A helical minibinder against S100 calcium binding protein V2

The surface that this binder covered was formed mainly by helices from the two ends of the target chain, with aromatic and aliphatic side chains lying among polar and charged ones. The target was S100 calcium binding protein V2 from Cyprinoidei, and the binder was a helical protein of 78 residues.

The target's sequence was: MATQYSELEKAINTLVTNFHGASPDNRPTLKVDEFKNLLSSQLPTLVKSDNFGEVLKQMGVKDGEGISFKHFWSLIQNLATTQHGLLSQEKLSKCTCLLL

The binder started as: NAEELIRSGRRFTDAEEAMAKELLEKEAREIRREINKYRKELDDLENRGASEKEVEKIMTKMIYYYVRILALTRAANN

Computed backbone of the complex, before any changes:
């Protein structure tokens, strides 16, 4: 119960810290590879990243653009509202949803 | 024999799956209420032109709840 959320809070704090860096007035951005690695290590169940290009498009990230905190926010909001809606609709079966 | 294994597995698996889905849906509804609360706070902050740091503080709280919903889906599948 609380222990699972403690690990999740640590992961979220790590992600936020990377965006808050040493530039308090300007949020640093992450390179696409850095963001991908950070998500894979901290929140592996959050994003199934077999197509990270589509993920970047959903976030509004242009080719070669760094990932900002607002981009991260948009991704998480989109994933949760989309997957939560699908879960409620389908009444999720075990066989279909071995994924996140 | 295969029919007995299938019937036995279906009973345990179906009951566990149904309970997990109900618990997930119940907690997801509670989390959605919190998200809606913070969304209204976020709208208020933006309407009054609050600083980026204040806005990101609320966004971070909402991120926690969004990720909790996704994590609950994974836990229900175990």
């Amino acid at each position: 119960m609380a222990t699972q959320y403690s690990e999740l809070e640590k992961a979220i704090n790590t992600l936020v810290t990377n965006f808050h860096g040493a530039s308090p007035d300007n949020r640093p951005t992450l390179k696409v590879d850095e963001f991908k690695n950070l998500l894979s290590s901290q929140l592996p169940t959050l994003v199934k990243s077999d197509n990270f290009g589509e993920v970047l498009k959903q976030m509004g990230v242009k080719d070669g653009e760094g990932i900002s905190f607002k981009h991260f926010w948009s991704l998480i909001q989109n994933l949760a509202t989309t997957q939560h809606g699908l879960l409620s609709q389908e009444k999720l079966s075990k066989c279909t949803c071995l994924l996140l | 024999n295969a029919e007995e294994l299938i019937r036995s597995g279906r009973r345990f698996t179906d009951a566990e799956e149904a309970m997990a889905k109900e618990l997930l849906e119940k907690e997801a509804r509670e989390i959605r209420r919190e998200i809606n609360k913070y969304r209204k706070e976020l709208d208020d902050l933006e309407n009054r032109g609050a600083s980026e740091k204040e806005v990101e503080k609320i966004m971070t709280k909402m991120i926690y709840y969004y990720v909790r919903i996704l994590a609950l889906t994974r836990a229900a599948n175990n």

All the structures were computed, and each mutation was judged by how a predictive model rated the interface, with nothing measured in the laboratory.

At the start, the binder's third helix made most of the contacts. Its I63 sat among the target's I12, F69, F72, W73 and I76, while its Y66 lay along the target helix from W73 to A80. Each design was made from the best one so far, called the baseline, and compared with it.

The first design, T60V/M62Q, was predicted to bind worse. On the binder's third helix, T60 had rested against the target's V16, and M62 against its W73. After the mutations, the binder could not be placed reliably. A polar glutamine may have suited the tryptophan ring less well than methionine, but the two changes were not separated.

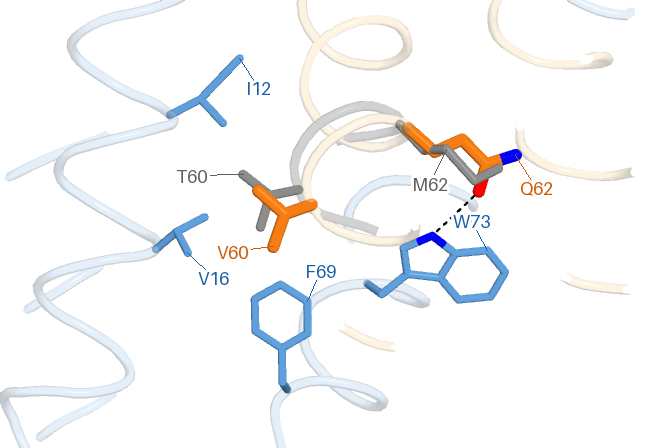
The binder's T60V/M62Q, with old side chains in gray, new ones in orange, and the target's I12, V16, F69 and W73 in blue. These views use one predicted model apiece and draw its polar contacts as dashes; the text counts only contacts that most of the models share.

I63E/Y64L brought a large predicted loss. The binder's I63 had filled a hydrophobic patch, and its Y64 had touched the target's E9 and I12. No dependable arrangement emerged for the mutant. Burying a charged glutamate is usually costly, which offered a likely explanation, although the leucine may have contributed.

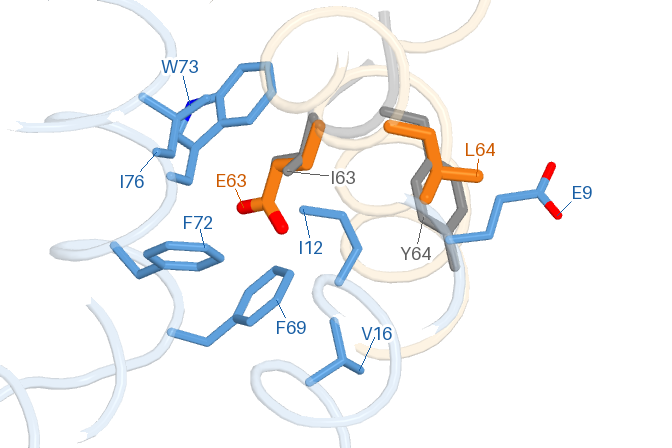
I63E/Y64L laid onto the baseline's pose, near the target's E9, I12, F69, F72, W73 and I76.

The next design, I35L/V67A, was expected to help and became the baseline. Binder position 35, on the second helix, had no lasting target contact with either side chain. The binder's V67 had touched the target's L8, I12 and I76, whereas the smaller alanine touched only I12.

The binder also shifted. Its L42 reached the target's W73, its M59 gained a backbone hydrogen bond with that tryptophan, and its Y64 traded the target's E9 for N13. Contacts from binder K21 to target L92 and from binder I63 to target I12 disappeared. Less bulk at 67 may have let the helix settle differently, but neither mutation was tested alone.

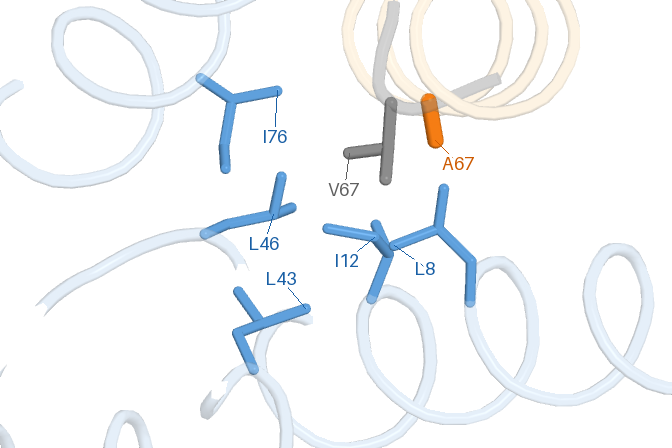
V67A beside the target's L8, I12, L43, L46 and I76.

With E56L/L70F, binding was predicted to be far worse. These positions lay toward opposite ends of the third helix, where E56 had met the target's F69, and L70 its L79 and A80. The mutant's position was too uncertain to read. Either the lost charge or the bulkier ring could have been responsible.

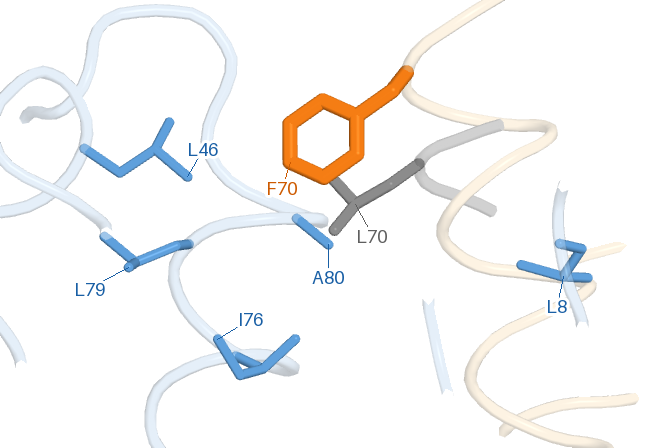
L70F with the target's L8, L46, I76, L79 and A80.

R32F, on the second helix, was expected to hurt. In the baseline, the arginine had only grazed the target's E90, and the phenylalanine found no consistent partner. Elsewhere, binder I63 lost contact with target I76, and binder I69 with target H84. The ring apparently disturbed existing packing without adding any of its own.

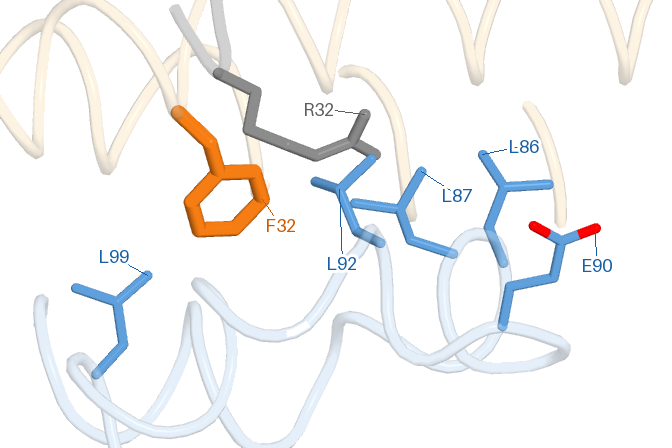
R32F near the target's L86, L87, E90, L92 and L99.

On the first helix, R7L produced a large predicted loss. The arginine had formed a hydrogen bond to Q4, near the target's amino terminus, and the mutant had no well-defined placement. A leucine side chain cannot make that bond, which may explain part of the effect.

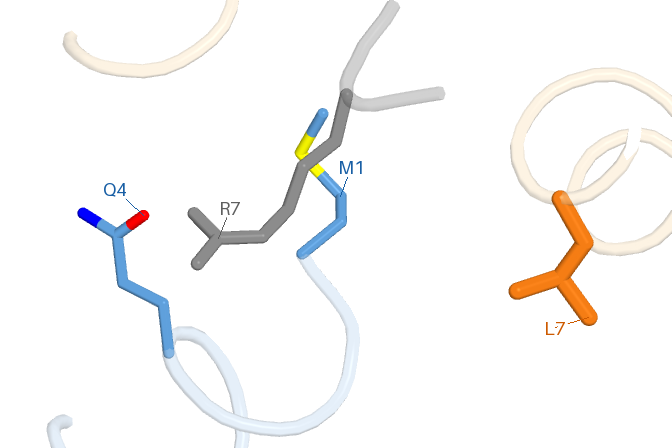
R7L overlaid on the baseline's pose, with the target's M1 and Q4.

R32F/Y64M was predicted to bind better, and both mutations were carried forward. The binder's Y64 had lain against the target's I12, N13 and V16, with a hydrogen bond to N13, and methionine kept only the packing against N13. The binder moved, bringing its A67 and R68 against the target's E9, while F32 brushed the target's A80, T81 and H84.

Since R32F alone had been a predicted loss on the same baseline, the gain depended on Y64M, either by itself or in cooperation with the new ring. A slimmer, more flexible side chain plausibly let the third helix approach the target's E9.

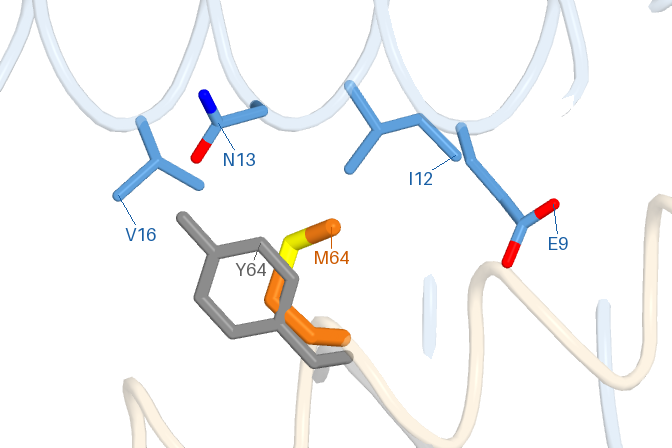
Y64M alongside the target's E9, I12, N13 and V16.

Y66F was expected to hurt greatly. The binder's tyrosine had packed against the target's W73, I76, Q77 and A80, and removing just its hydroxyl left the complex poorly defined. Those contacts did not explain the result, since phenylalanine should have been capable of similar packing.

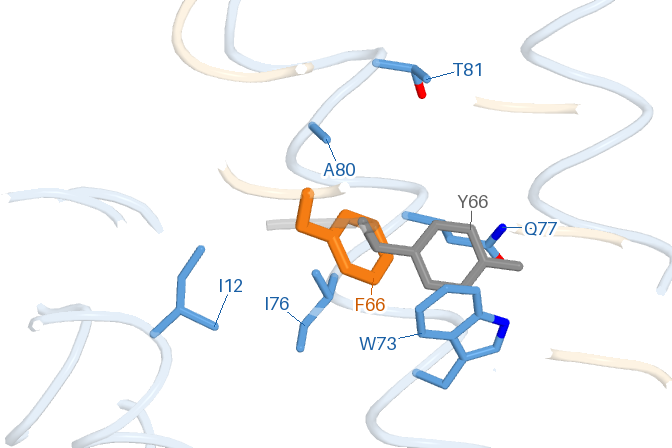
Y66F among the target's W73, I76, Q77, A80 and T81.

For L24D/M59I, the predicted loss was large. The binder's L24, on the second helix, had no persistent target contact, but its M59 had lain against the target's F69, K70 and W73. The new sequence gave no trustworthy placement. A branched isoleucine might not have reached as methionine did, or the aspartate might have unsettled the binder's own fold.

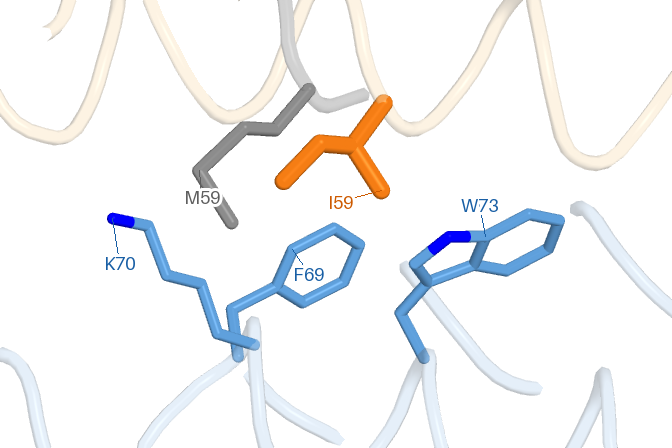
M59I beside the target's F69, K70 and W73.

E56L on its own was predicted to bind far worse. In this baseline, the binder's glutamate had touched the target's F69 and formed a salt bridge with its R27. With leucine, the binder's position became uncertain. The result suggested that this site needed a charged or polar group, even with an aromatic neighbor close by.

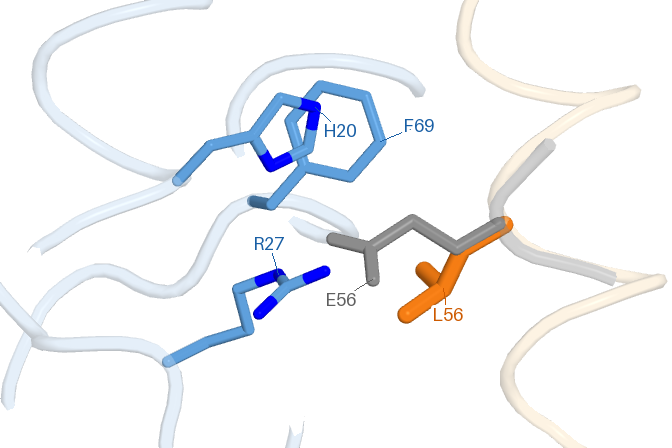
E56L laid onto the baseline's pose, with the target's H20, R27 and F69.

E56P/I63F gave a large predicted loss, with no reliable complex to inspect. Proline removed the charge that had paired with the target's R27, and it can also distort a helix. Phenylalanine may have crowded the space that the binder's I63 had occupied among the target's I12, V16, F72, W73 and I76. Because replacing E56 had already been costly, this design said little about I63F itself.

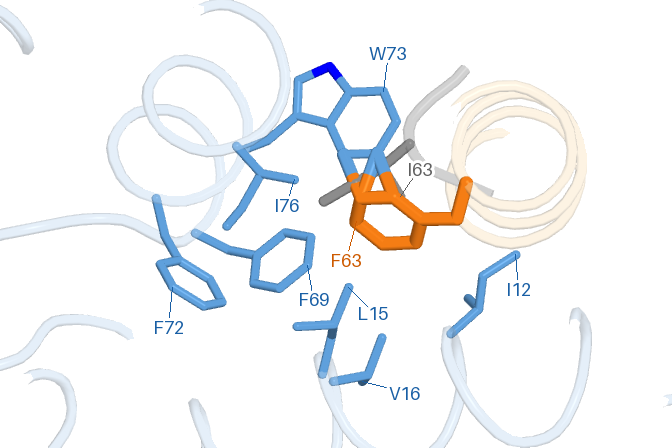
I63F among the target's I12, V16, F69, F72, W73 and I76.

T73I, near the end of the third helix, was predicted to bind far better and became the baseline. The threonine had touched the target's Q83, and isoleucine reached both Q83 and H84. As the binder shifted, its second helix engaged more fully: R39 packed against target W73 and formed a hydrogen bond to target Q77, and E46 made a salt bridge with target K70. Hydrogen bonds between binder M59 and target W73, and between binder T60 and target H20, were lost.

Here the credit belonged to a single mutation. Glutamine and histidine are polar, but their carbon chain and ring face can support nonpolar packing. The larger isoleucine probably used that surface better and favored a seating that allowed the distant contacts.

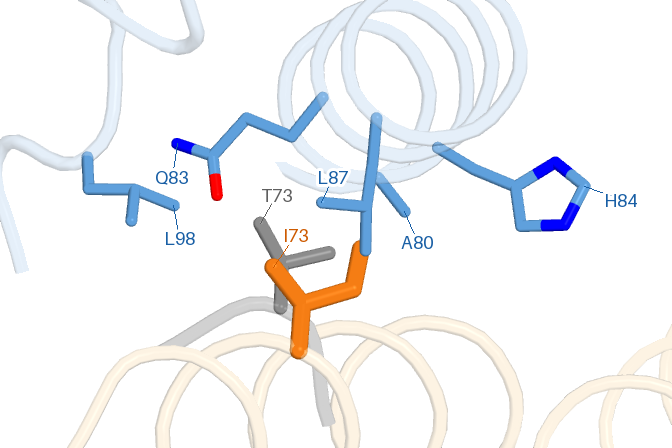
T73I with the target's A80, Q83, H84, L87 and L98.

M62E/Y66F was expected to hurt severely. The binder's M62 had rested on the target's W73, while its Y66 had packed along I76, Q77 and A80, now with a hydrogen bond to Q77. The mutant could not be positioned with confidence. It set a charge beside the tryptophan and removed the tyrosine's hydroxyl, and either change could have mattered.

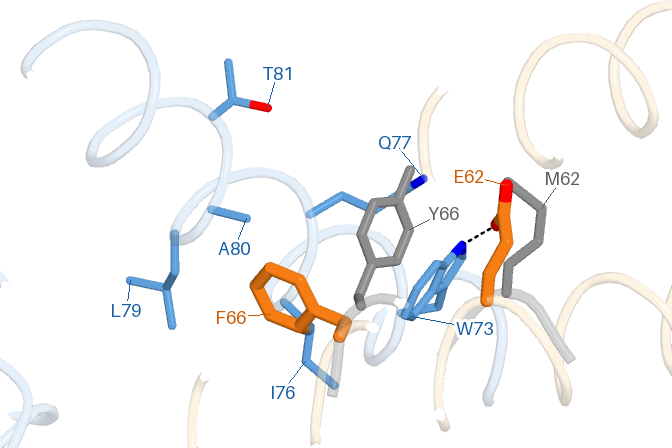
M62E/Y66F near the target's W73, I76, Q77 and A80.

F32W/Y66K led to much worse predicted binding. The binder's F32 had by now settled against the target's H84, and Y66 had covered the stretch from target I76 to A80. The new contacts were too uncertain to interpret. Lysine lacked the tyrosine's flat ring, and tryptophan may have been too bulky, but their separate effects remained unknown.

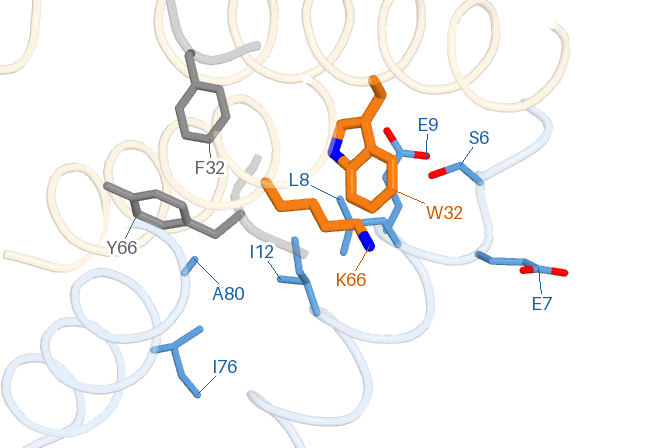
F32W/Y66K with the target's L8, E9, I12, I76 and A80.

E25L, on the second helix, caused a large predicted loss. The glutamate had only skimmed the target's H84 and S88, while leucine packed against its L87. However, the binder moved, its R39 lost both target W73 and Q77, and its M64 lost target Y5. A reasonable local hydrophobic contact seemed to have come at the expense of more useful ones elsewhere.

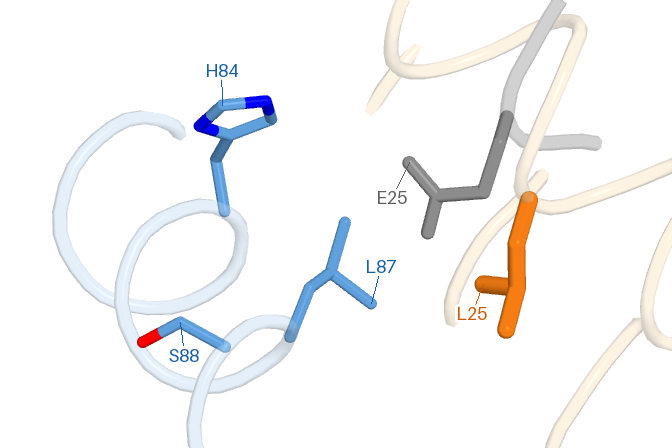
E25L beside the target's H84, L87 and S88.

The design carrying Y66T/R68Y was predicted to bind far worse, and its placement was unresolved. Threonine was probably too short to replace the tyrosine along the target's I76, Q77 and A80. At binder position 68, a neutral tyrosine could not preserve the arginine's salt bridge with target E9. Either loss could have contributed.

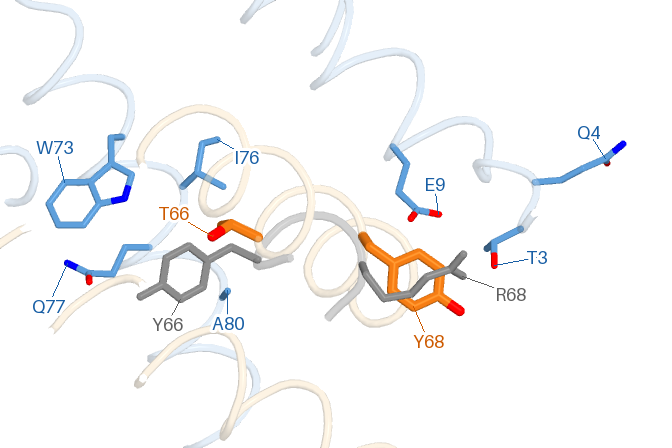
Y66T/R68Y overlaid on the baseline's pose, near the target's E9, W73, I76, Q77 and A80.

Y66F, tried alone on this baseline, was again expected to hurt greatly and left no clear binding arrangement. This time the hydrogen bond from binder Y66 to target Q77 offered a possible reason. Yet the same mutation had been costly before that bond appeared, so the hydroxyl seemed important in a way that this bond did not fully explain.

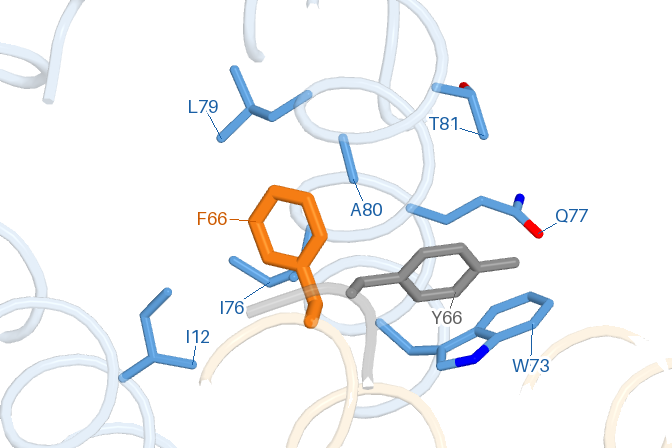
Y66F laid onto the baseline's pose, among the target's W73, I76, Q77, L79 and A80.

L70F/R74V came with a large predicted loss. The binder's L70 had fitted against the target's L79, A80 and L100, and its R74 had reached the target's L8. No convincing complex emerged afterward. Both designs containing L70F fared poorly, consistent with limited room there, but each carried another mutation, and here valine may have been too short to replace arginine.

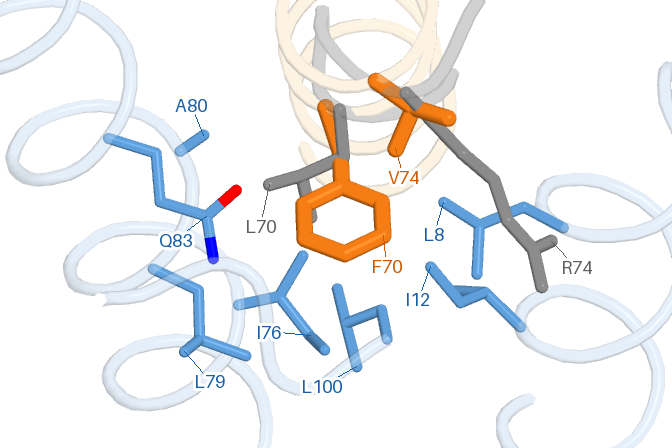
L70F/R74V overlaid on the baseline's pose, with the target's L8, L79, A80, Q83 and L100.

The best design overall was the one obtained with T73I. It carried R32F/I35L/Y64M/V67A/T73I and was predicted to bind far better than the start, with a confidently modelled interface.

Its sequence was: NAEELIRSGRRFTDAEEAMAKELLEKEAREIFRELNKYRKELDDLENRGASEKEVEKIMTKMIMYYARILALIRAANN

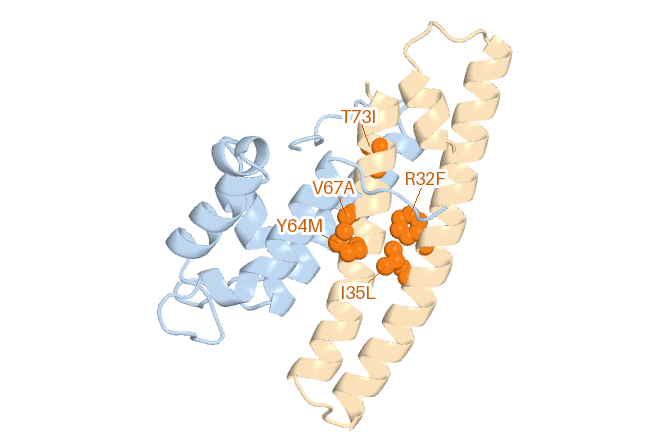
The whole final complex, with the target in pale blue, the binder in pale orange, and the side chains of R32F/I35L/Y64M/V67A/T73I as orange spheres.

Taken together, the predictions favored a binder whose third helix laid nonpolar side chains over the target's F69, F72, W73 and I76. The binder's M59, M62 and I63 covered that patch, joined by L42 from the second helix. The clearest individual preferences were for tyrosine over phenylalanine at binder position 66, beside target Q77, and isoleucine over threonine at 73, against target Q83 and H84. A small alanine at 67, a flexible methionine at 64 and phenylalanine at 32 were favored only as parts of paired mutations, and leucine remained at 70.

Around that core, the predictions favored polar partners: binder E56 near target H20 or R27, R68 with target E9, R39 with target Q77, and E46 with target K70. They argued against replacing the binder's R7, E25 or E56 with leucine and, less conclusively, against putting charge into the hydrophobic patch or larger rings at 63 and 70. Every predicted gain came with a shift in the binder's position, so the favored side chains appeared to be those that let the whole interface settle together.